# Side-chain substitutions at an antibody interface with DsrE

A lysine stands on a strand of the putative sulfurtransferase DsrE from Pseudoalteromonas, just beyond the short loop that leads out of a helix. That helix, a second helix and the neighbouring strands form the surface considered here, and the binder is an antibody Fv. All structures and changes in binding come from computation on predicted interfaces, and none is measured.

Target sequence: MANIIISYHASVTAHDSLQHLLRFTKSALALGHTVSGVFLYQDAVFHASNHFSLPSDELQVTDIWQSLADLGIKLTLCVTAAEKRGLDITSCEPFEVAGLAEFAMDASKADKWVQIK

Starting design: VH: QVQLVQSGAEVKKPGASVKVSCKASGYIFTKHKMNWMRQAPGQGLEWMGWITKLIDVATYADKFQGRVTFTLDTSISTAYMELSRLRSDDTAVYYCARMTAKLGRLWIDYWGQGTLVTVSS VL: DVVMTQSPLSLPVTLGQPASISCRSSQSLVDFTGNTYLHWYLQKPGQSPQLLIYLVSNRASGVPDRFSGSGSGTDFTLKISRVEAEDVGVYYCMQNLQEPYTFGQGTKLEIK

Folding the sequences together gives this model.
């Protein structure tokens, strides 16, 4: 049994990477591991935006993130990456803002840190 | 007004199987994990595992792996627990219990009324 | 597996007096983000367990303020400031930091 923390780097349109995150999370949970958090870094911070919309026939990324939050997975985003990209962080639920240094410290304490690009 | 209503008491012989139902109401069934616990007479509580529709995952405590199966019927908001190859030490009250989550934190908040399963020859 | 040890296992109390129940875990219940996964349940006679306290110190909805929880790391306490007749039952601490989720042995509270 391992405690896993994830950093996610892929853009809102990189559906393959999000499916990879989902398959990884499902497998880890089925094996009795914990996935305590997913931290959005780089362009992935745009997953927390409330200003994009997707056609109904595309992957609904906001629904996926909400499902992960409902599983008890802590969702955070890099405040600096968001500020550099002009992202409005005053309304980013289910995400919370976090610092990169704080994430790196938390990741060093986890049993496994997994990066998904 | 969250409610979990379980099926009635069962008497089984060793080697049989039992299937306990847990009908949920008062919340969005598919947005929560459902746990199963049991309590042998005069004993404490034992966790058996959980199931969720959120990403279609079930997990089982090692002690029950291979003998227990959890399923969901989302059309009637009902969870099921099936335990096979029953033995006398499986005699217990079986509970379903809802898991809630807030900002990455989890706890069990509501329990069903319990289902007594008696295994005797 | 995380072992949860309660004391006392039997707690006779005079009506109106305080009560205190201890729970100790075999390892820390704090995850690396600082959350502590310790909860308290009450099982009244003939009933299923009900949530009293979640995450060490937060009272569940409808739980009277005479119930309080405290503790850190491996040592936790449930306190009842003034015991009432409806407080009779078995109290369990529970952890869900690590699977399998585990419960203490229970503390049976009775009015003497």
């Amino acid at each position: 049994m391992a405690n896993i923390i994830i950093s996610y780097h892929a853009s809102v349109t990189a559906h393959d990477s999000l499916q990879h995150l989902l398959r990884f999370t499902k497998s880890a949970l089925a094996l009795g591991h914990t996935v305590s958090g997913v931290f959005l870094y780089q362009d992935a911070v745009f997953h927390a935006s409330n200003h994009f919309s997707l056609p109904s026939d595309e992957l609904q990324v906001t629904d996926i993130w909400q499902s992960l939050a409902d599983l008890g997975i802590k969702l955070t985003l890099c405040v600096t990456a968001a500020e550099k990209r002009g992202l409005d962080i005053t309304s980013c639920e289910p995400f919370e803002v976090a610092g990169l240094a704080e994430f790196a410290m938390d990741a060093s304490k986890a049993d496994k840190w997994v990066q998904i690009k | 007004q969250v409610q979990l209503v379980q099926s009635g008491a069962e008497v089984k012989k060793p080697g049989a199987s039992v299937k306990v139902s847990c009908k949920a109401s008062g919340y969005i069934f598919t947005k929560h994990k459902m746990n199963w616990m049991r309590q042998a007479p005069g004993q404490g509580l034992e966790w058996m595992g959980w199931i969720t529709k959120l990403i279609d995952v079930a997990t089982y405590a090692d002690k029950f792996q291979g003998r227990v199966t959890f399923t969901l019927d989302t059309s009637i908001s009902t969870a099921y627990m099936e335990l096979s190859r029953l033995r006398s030490d499986d005699t217990a009250v079986y509970y379903c219990a809802r898991m809630t989550a807030k900002l990455g934190r989890l706890w069990i908040d509501y329990w069903g009324q319990g289902t007594l399963v008696t295994v005797s020859s | 597996d995380v072992v949860m040890t309660q004391s006392p296992l039997s707690l006779p109390v005079t009506l109106g007096q305080p009560a205190s129940i201890s729970c100790r875990s075999s390892q820390s219940l704090v995850d690396f983000t600082g959350n502590t996964y310790l909860h308290w349940y009450l099982q009244k006679p003939g009933q299923s367990p009900q949530l009293l306290i979640y995450l060490v110190s937060n009272r569940a909805s409808g739980v009277p303020d005479r119930f309080s929880g405290s503790g850190s790391g491996t040592d936790f306490t449930l306190k009842i400031s003034r015991v009432e007749a409806e407080d009779v039952g078995v109290y369990y601490c529970m952890q869900n930091l690590q699977e399998p989720y585990t419960f203490g042995q229970g503390t049976k509270l009775e009015i003497k």

Binder residues carry the prefix H: or L: for the heavy or light chain, while target residues have none. Numbering is sequential along each chain. Each mutant is made from the baseline, the best design so far, and compared with it.

## H:Leu54Ile

H:Leu54Ile makes the antibody a far stronger predicted binder. Both isomers lie against Ser67, Asp70 and Leu71 from CDR-H2, but the surroundings shift. H:Lys33 now touches Leu71 and hydrogen-bonds to its backbone, and H:Ile55 trades Thr25 for Leu29. The H:Lys31 salt bridge to Asp70 and the H:Asp56 backbone hydrogen bond to Lys26 disappear. Branching nearer the backbone may seat the loop better against the helix. The mutant becomes the baseline.

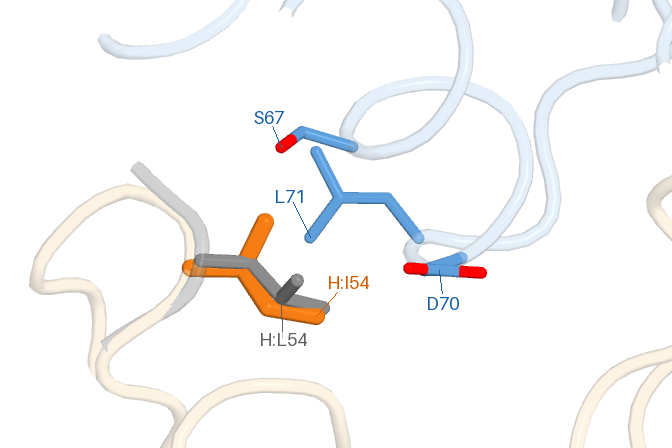
H:Leu54Ile beside Ser67, Asp70 and Leu71, with the old side chain gray, the new one orange and target residues blue. Each close-up shows one of several predicted models, with close polar atoms joined by dashes; the text goes by what most predictions agree on, which may be fewer bonds.

## H:Asp56Gln

The computed verdict on H:Asp56Gln is that binding worsens. Either side chain only grazes Lys26, so the contacts do not explain the loss, although removing a negative charge near that lysine could contribute. Aspartate stays.

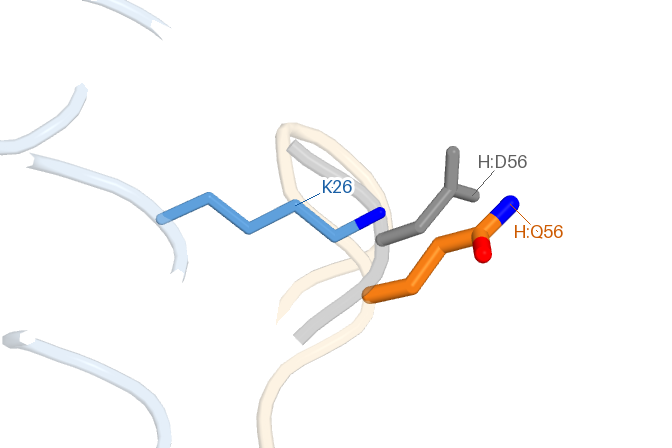
H:Asp56Gln beside Lys26.

## H:Leu106Asn

With H:Leu106Asn in place, the binder is predicted to underperform the baseline. The CDR-H3 leucine rests on Leu71 and Gly72, whereas asparagine scarcely reaches them or Asp70. H:Trp50 replaces H:Ile55 against Leu29, H:Leu103 leaves Glu93, and H:Arg105 loses its salt bridge to Glu96. A polar amide probably suits this nonpolar patch poorly, and leucine is kept.

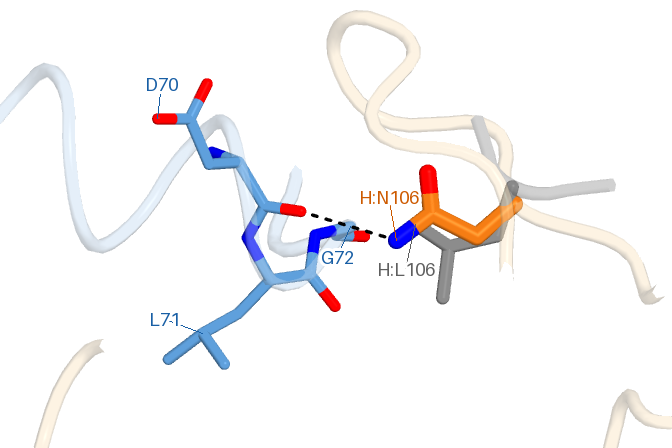
H:Leu106Asn with Asp70, Leu71 and Gly72.

## H:Ile54Tyr/H:Gly104Trp

H:Ile54Tyr/H:Gly104Trp leaves a far weaker binder in the model. Tyrosine keeps Ser67 but gives up Asp70 and Leu71. In CDR-H3, tryptophan presses on Ala69, Gly72, Ile73 and Lys74, which glycine only skims, and also reaches Glu96. Bulk at either position may disturb the fit despite the added contact, but the two effects cannot be separated. Neither substitution is retained.

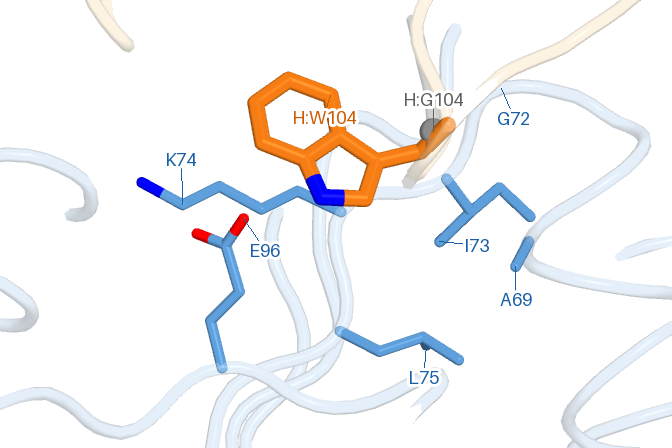
H:Gly104Trp among Ala69, Gly72, Ile73, Lys74 and Glu96.

## H:Gly104Phe/L:Thr33Asp

For H:Gly104Phe/L:Thr33Asp, predicted binding worsens greatly. In the baseline, the glycine lies near the Gly72 loop and the CDR-L1 threonine touches Lys74. The mutant cannot be placed reliably on the target, so its contacts are unknown. A second large loss involving an aromatic residue at H:104 suggests that space there is limited, though neither mutant isolates that position. The baseline stands.

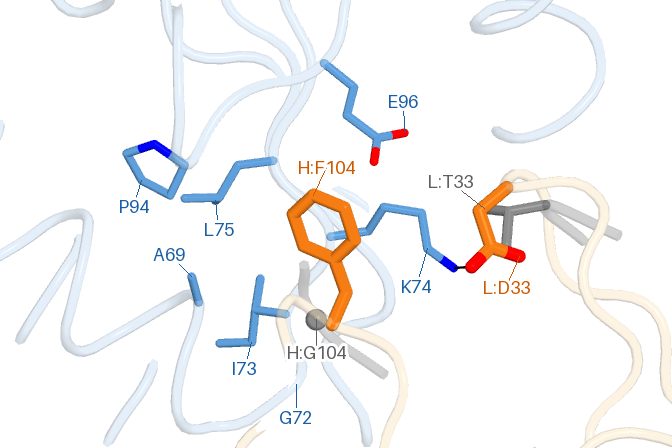
H:Gly104Phe/L:Thr33Asp with Ala69, Gly72, Lys74, Pro94 and Glu96.

## H:Asp56Gln/H:Ala101Gly

Carrying H:Asp56Gln/H:Ala101Gly, the binder is expected to roughly match the baseline. Glutamine remains at the fringe of Lys26, and glycine loses the contact that the CDR-H3 alanine makes with Asp70. Meanwhile Lys74 gains a salt bridge from L:Asp31 and a hydrogen bond from L:Tyr37. Since H:Asp56Gln alone is unfavourable, glycine appears to compensate, perhaps by letting the loops settle differently. The pair is not carried forward.

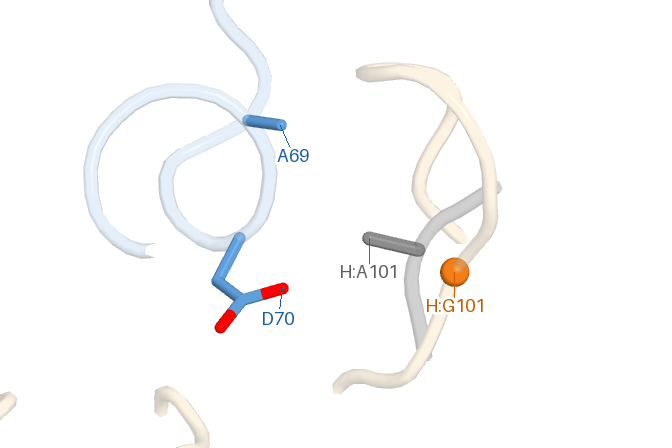
H:Ala101Gly beside Ala69 and Asp70.

## H:Ile55Val/L:Phe32Val

H:Ile55Val/L:Phe32Val yields a stronger predicted binder. At H:55, valine keeps Leu71 but loses packing on Lys26 and Leu29, along with a backbone hydrogen bond to Lys26. At L:32, contact moves from Ile5, Ser36 and Asp106 to Asn3, Lys109 and Ala110. Elsewhere H:Lys31 regains its salt bridge to Asp70, while H:Leu103 leaves Glu93 and Pro94. A smaller side chain may ease the fit at one site or both, and both valines enter the baseline.

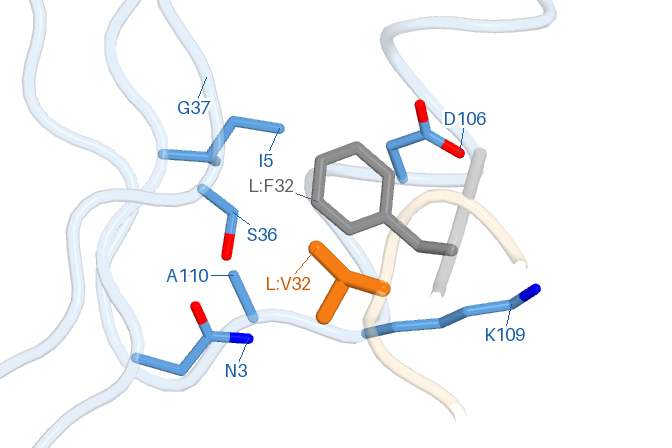
L:Phe32Val with Asn3, Ile5, Ser36, Asp106, Lys109 and Ala110.

## H:Val55Ile

Computed binding holds about steady with H:Val55Ile. Isoleucine adds Thr25 and Lys26 to the Leu71 contact, while packing on Asp70, Glu96 and Asn3 is lost elsewhere. Because this reversal changes so little, the preceding gain probably belongs mainly to L:Phe32Val. The baseline keeps H:Val55.

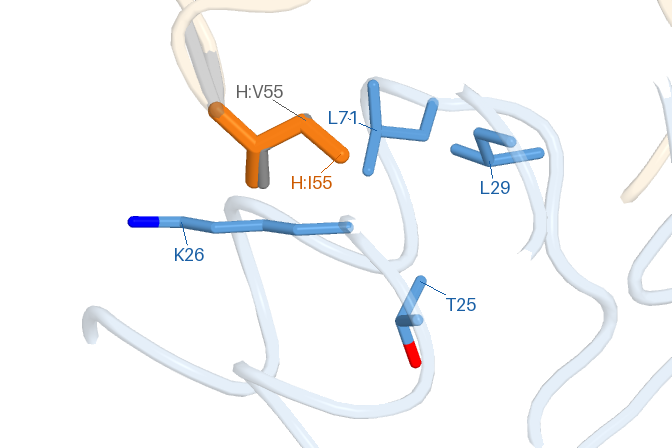
H:Val55Ile among Thr25, Lys26, Leu29 and Leu71.

## H:Ala101Tyr

With H:Ala101Tyr, the modelled binder falls far below the baseline. Alanine here only brushes Ala69, Asp70 and Gly72. Tyrosine lies against Asp70 and hydrogen-bonds to it, but H:Lys31 no longer packs against Asp70, nor H:Leu103 against Glu96. The ring plausibly crowds its neighbours at a cost the new bond cannot repay. Alanine remains.

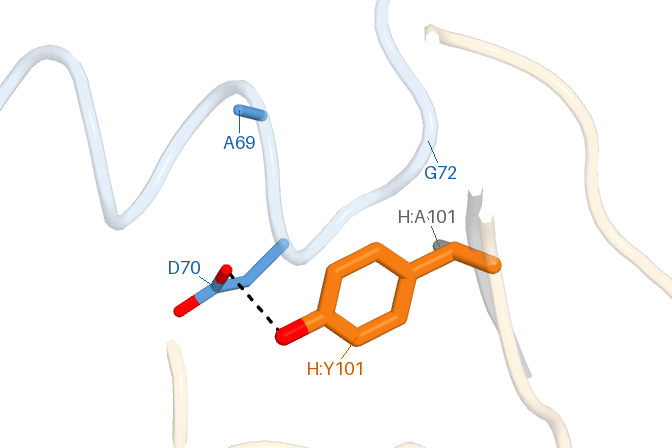
H:Ala101Tyr with Ala69, Asp70 and Gly72.

## H:Val57Tyr

H:Val57Tyr makes the antibody a stronger binder in the prediction. Valine contacts Lys26, Leu29 and Ala30 from CDR-H2. Tyrosine retains the latter two and adds a hydrogen bond to the Leu29 backbone. H:Val55 takes over Lys26, and H:Leu103 returns to Glu93 and Pro94. The gain may reflect the new bond, this repacking or both. Tyrosine joins the baseline.

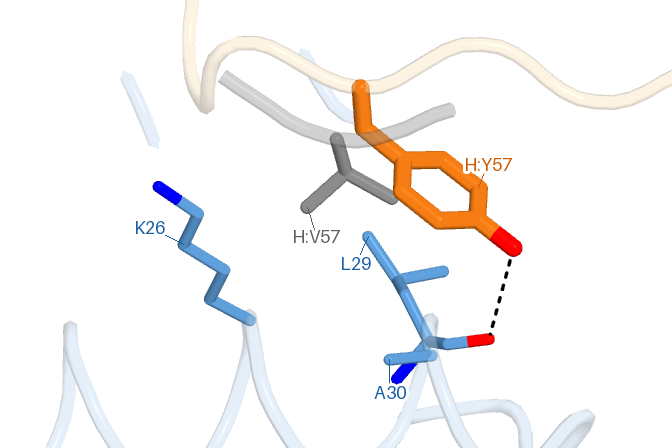
H:Val57Tyr beside Lys26, Leu29 and Ala30.

## H:Arg105Phe

The predicted verdict on H:Arg105Phe is much poorer binding. The CDR-H3 arginine forms a salt bridge with Glu96, despite lying near the like charge of Lys74, whereas phenylalanine finds no lasting contact. H:Leu103 also loses Glu93 and Pro94, and L:Thr33 its backbone hydrogen bond to Lys74. The bridge appears to be worth more than any relief from repulsion, and arginine stays.

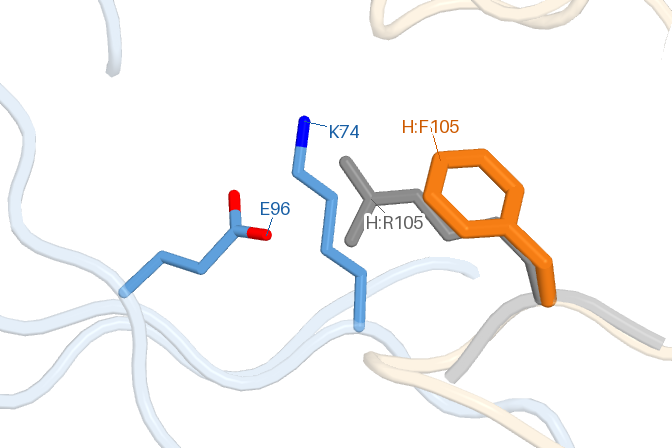
H:Arg105Phe with Lys74 and Glu96.

## H:Arg105Lys

With H:Arg105Lys in place, the binder is expected to trail the baseline. Lysine preserves the charge but loses the Glu96 salt bridge and merely grazes Gly72. Charge alone thus seems insufficient, with arginine's longer reach and broad guanidinium group probably needed. The baseline is unchanged.

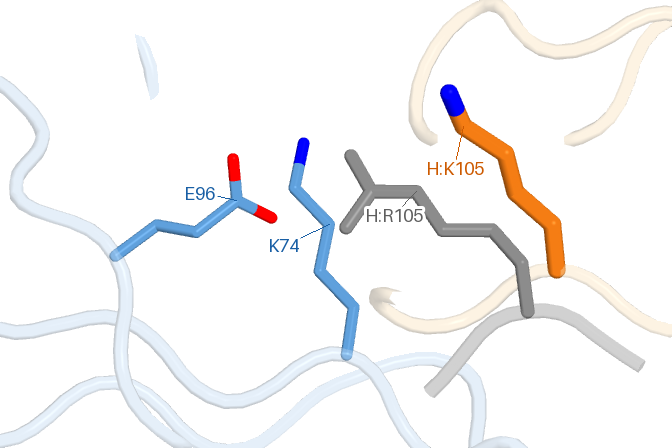
H:Arg105Lys with Lys74 and Glu96.

## L:Asn35Asp

L:Asn35Asp produces a stronger computed binder. The CDR-L1 asparagine hardly meets Lys74, but the similarly sized aspartate packs against it and forms a salt bridge. L:Asp31 also pairs with this lysine, while L:Thr33 exchanges its backbone hydrogen bond to it for a side-chain one and touches Asp106. Charge complementarity is the likely cause, and the substitution is carried forward.

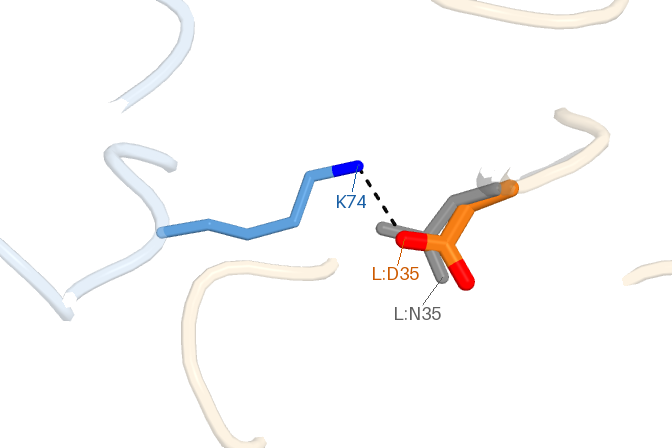
L:Asn35Asp beside Lys74.

## L:Val32Arg

Modelled binding worsens with L:Val32Arg. Valine sits against Asn3 and Lys109. Arginine spreads over Asp106, Lys109 and Ala110, forming a salt bridge to Asp106 and a hydrogen bond to Ser36. However, L:Thr33 loses its packing on Asp106, as does L:Asp35 on Lys74. As with phenylalanine, a large side chain here may unsettle CDR-L1. Valine is retained.

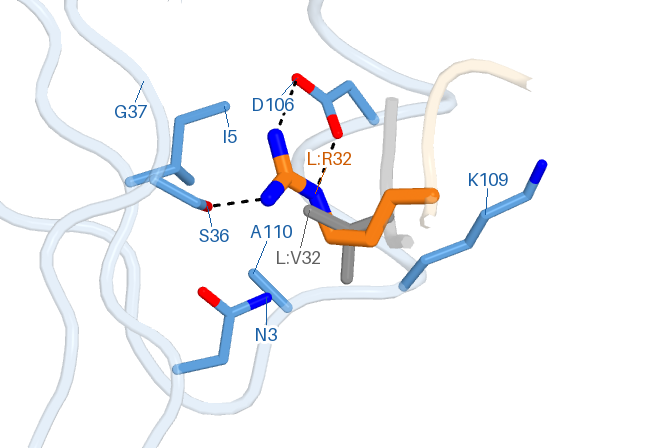
L:Val32Arg among Asn3, Ser36, Asp106, Lys109 and Ala110.

## H:Tyr57Ile

With H:Tyr57Ile, the binder approximately equals the baseline in predicted strength. Isoleucine loses the hydrogen bond to the Leu29 backbone but covers Lys26 as well as Leu29 and Ala30. That bond therefore seems dispensable, and tyrosine's advantage over valine may lie in better coverage of the helix. Tyrosine stays.

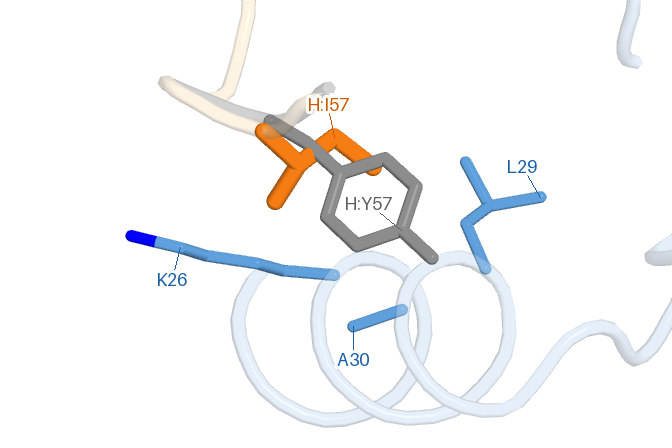
H:Tyr57Ile beside Lys26, Leu29 and Ala30.

## H:Leu54Ile/H:Ile55Val/H:Val57Tyr/L:Phe32Val/L:Asn35Asp

The best design overall combines these five substitutions. It is predicted to bind far more strongly than the starting design, and its interface is modelled with confidence.

Final design: VH: QVQLVQSGAEVKKPGASVKVSCKASGYIFTKHKMNWMRQAPGQGLEWMGWITKIVDYATYADKFQGRVTFTLDTSISTAYMELSRLRSDDTAVYYCARMTAKLGRLWIDYWGQGTLVTVSS VL: DVVMTQSPLSLPVTLGQPASISCRSSQSLVDVTGDTYLHWYLQKPGQSPQLLIYLVSNRASGVPDRFSGSGSGTDFTLKISRVEAEDVGVYYCMQNLQEPYTFGQGTKLEIK

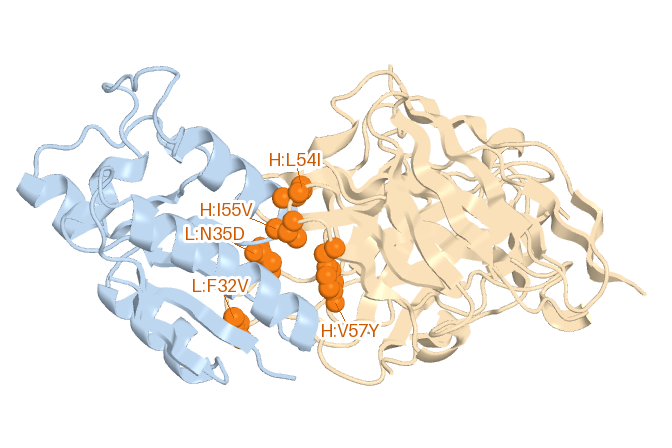
The whole final complex, with the target pale blue, the binder pale orange and side chains that differ from the start as orange spheres.

Against the target's helices, the predictions favour well-fitted hydrophobic side chains: isoleucine at H:54 over Ser67, Asp70 and Leu71, valine or isoleucine at H:55, and tyrosine or isoleucine at H:57 over Leu29 and Ala30. H:Leu106 covers Leu71 and Gly72, and H:Lys33 bonds to the Leu71 backbone. On the strands they favour complementary charge, with arginine at H:105 reaching Glu96 and aspartates at L:31 and L:35 joining L:Thr33 around Lys74. A compact valine suits L:32.

They disfavour replacing H:Arg105, making H:106 polar, or neutralising H:Asp56 on its own. They also argue against bulk at H:101, L:32 and probably H:104, even when the larger side chain makes new contacts.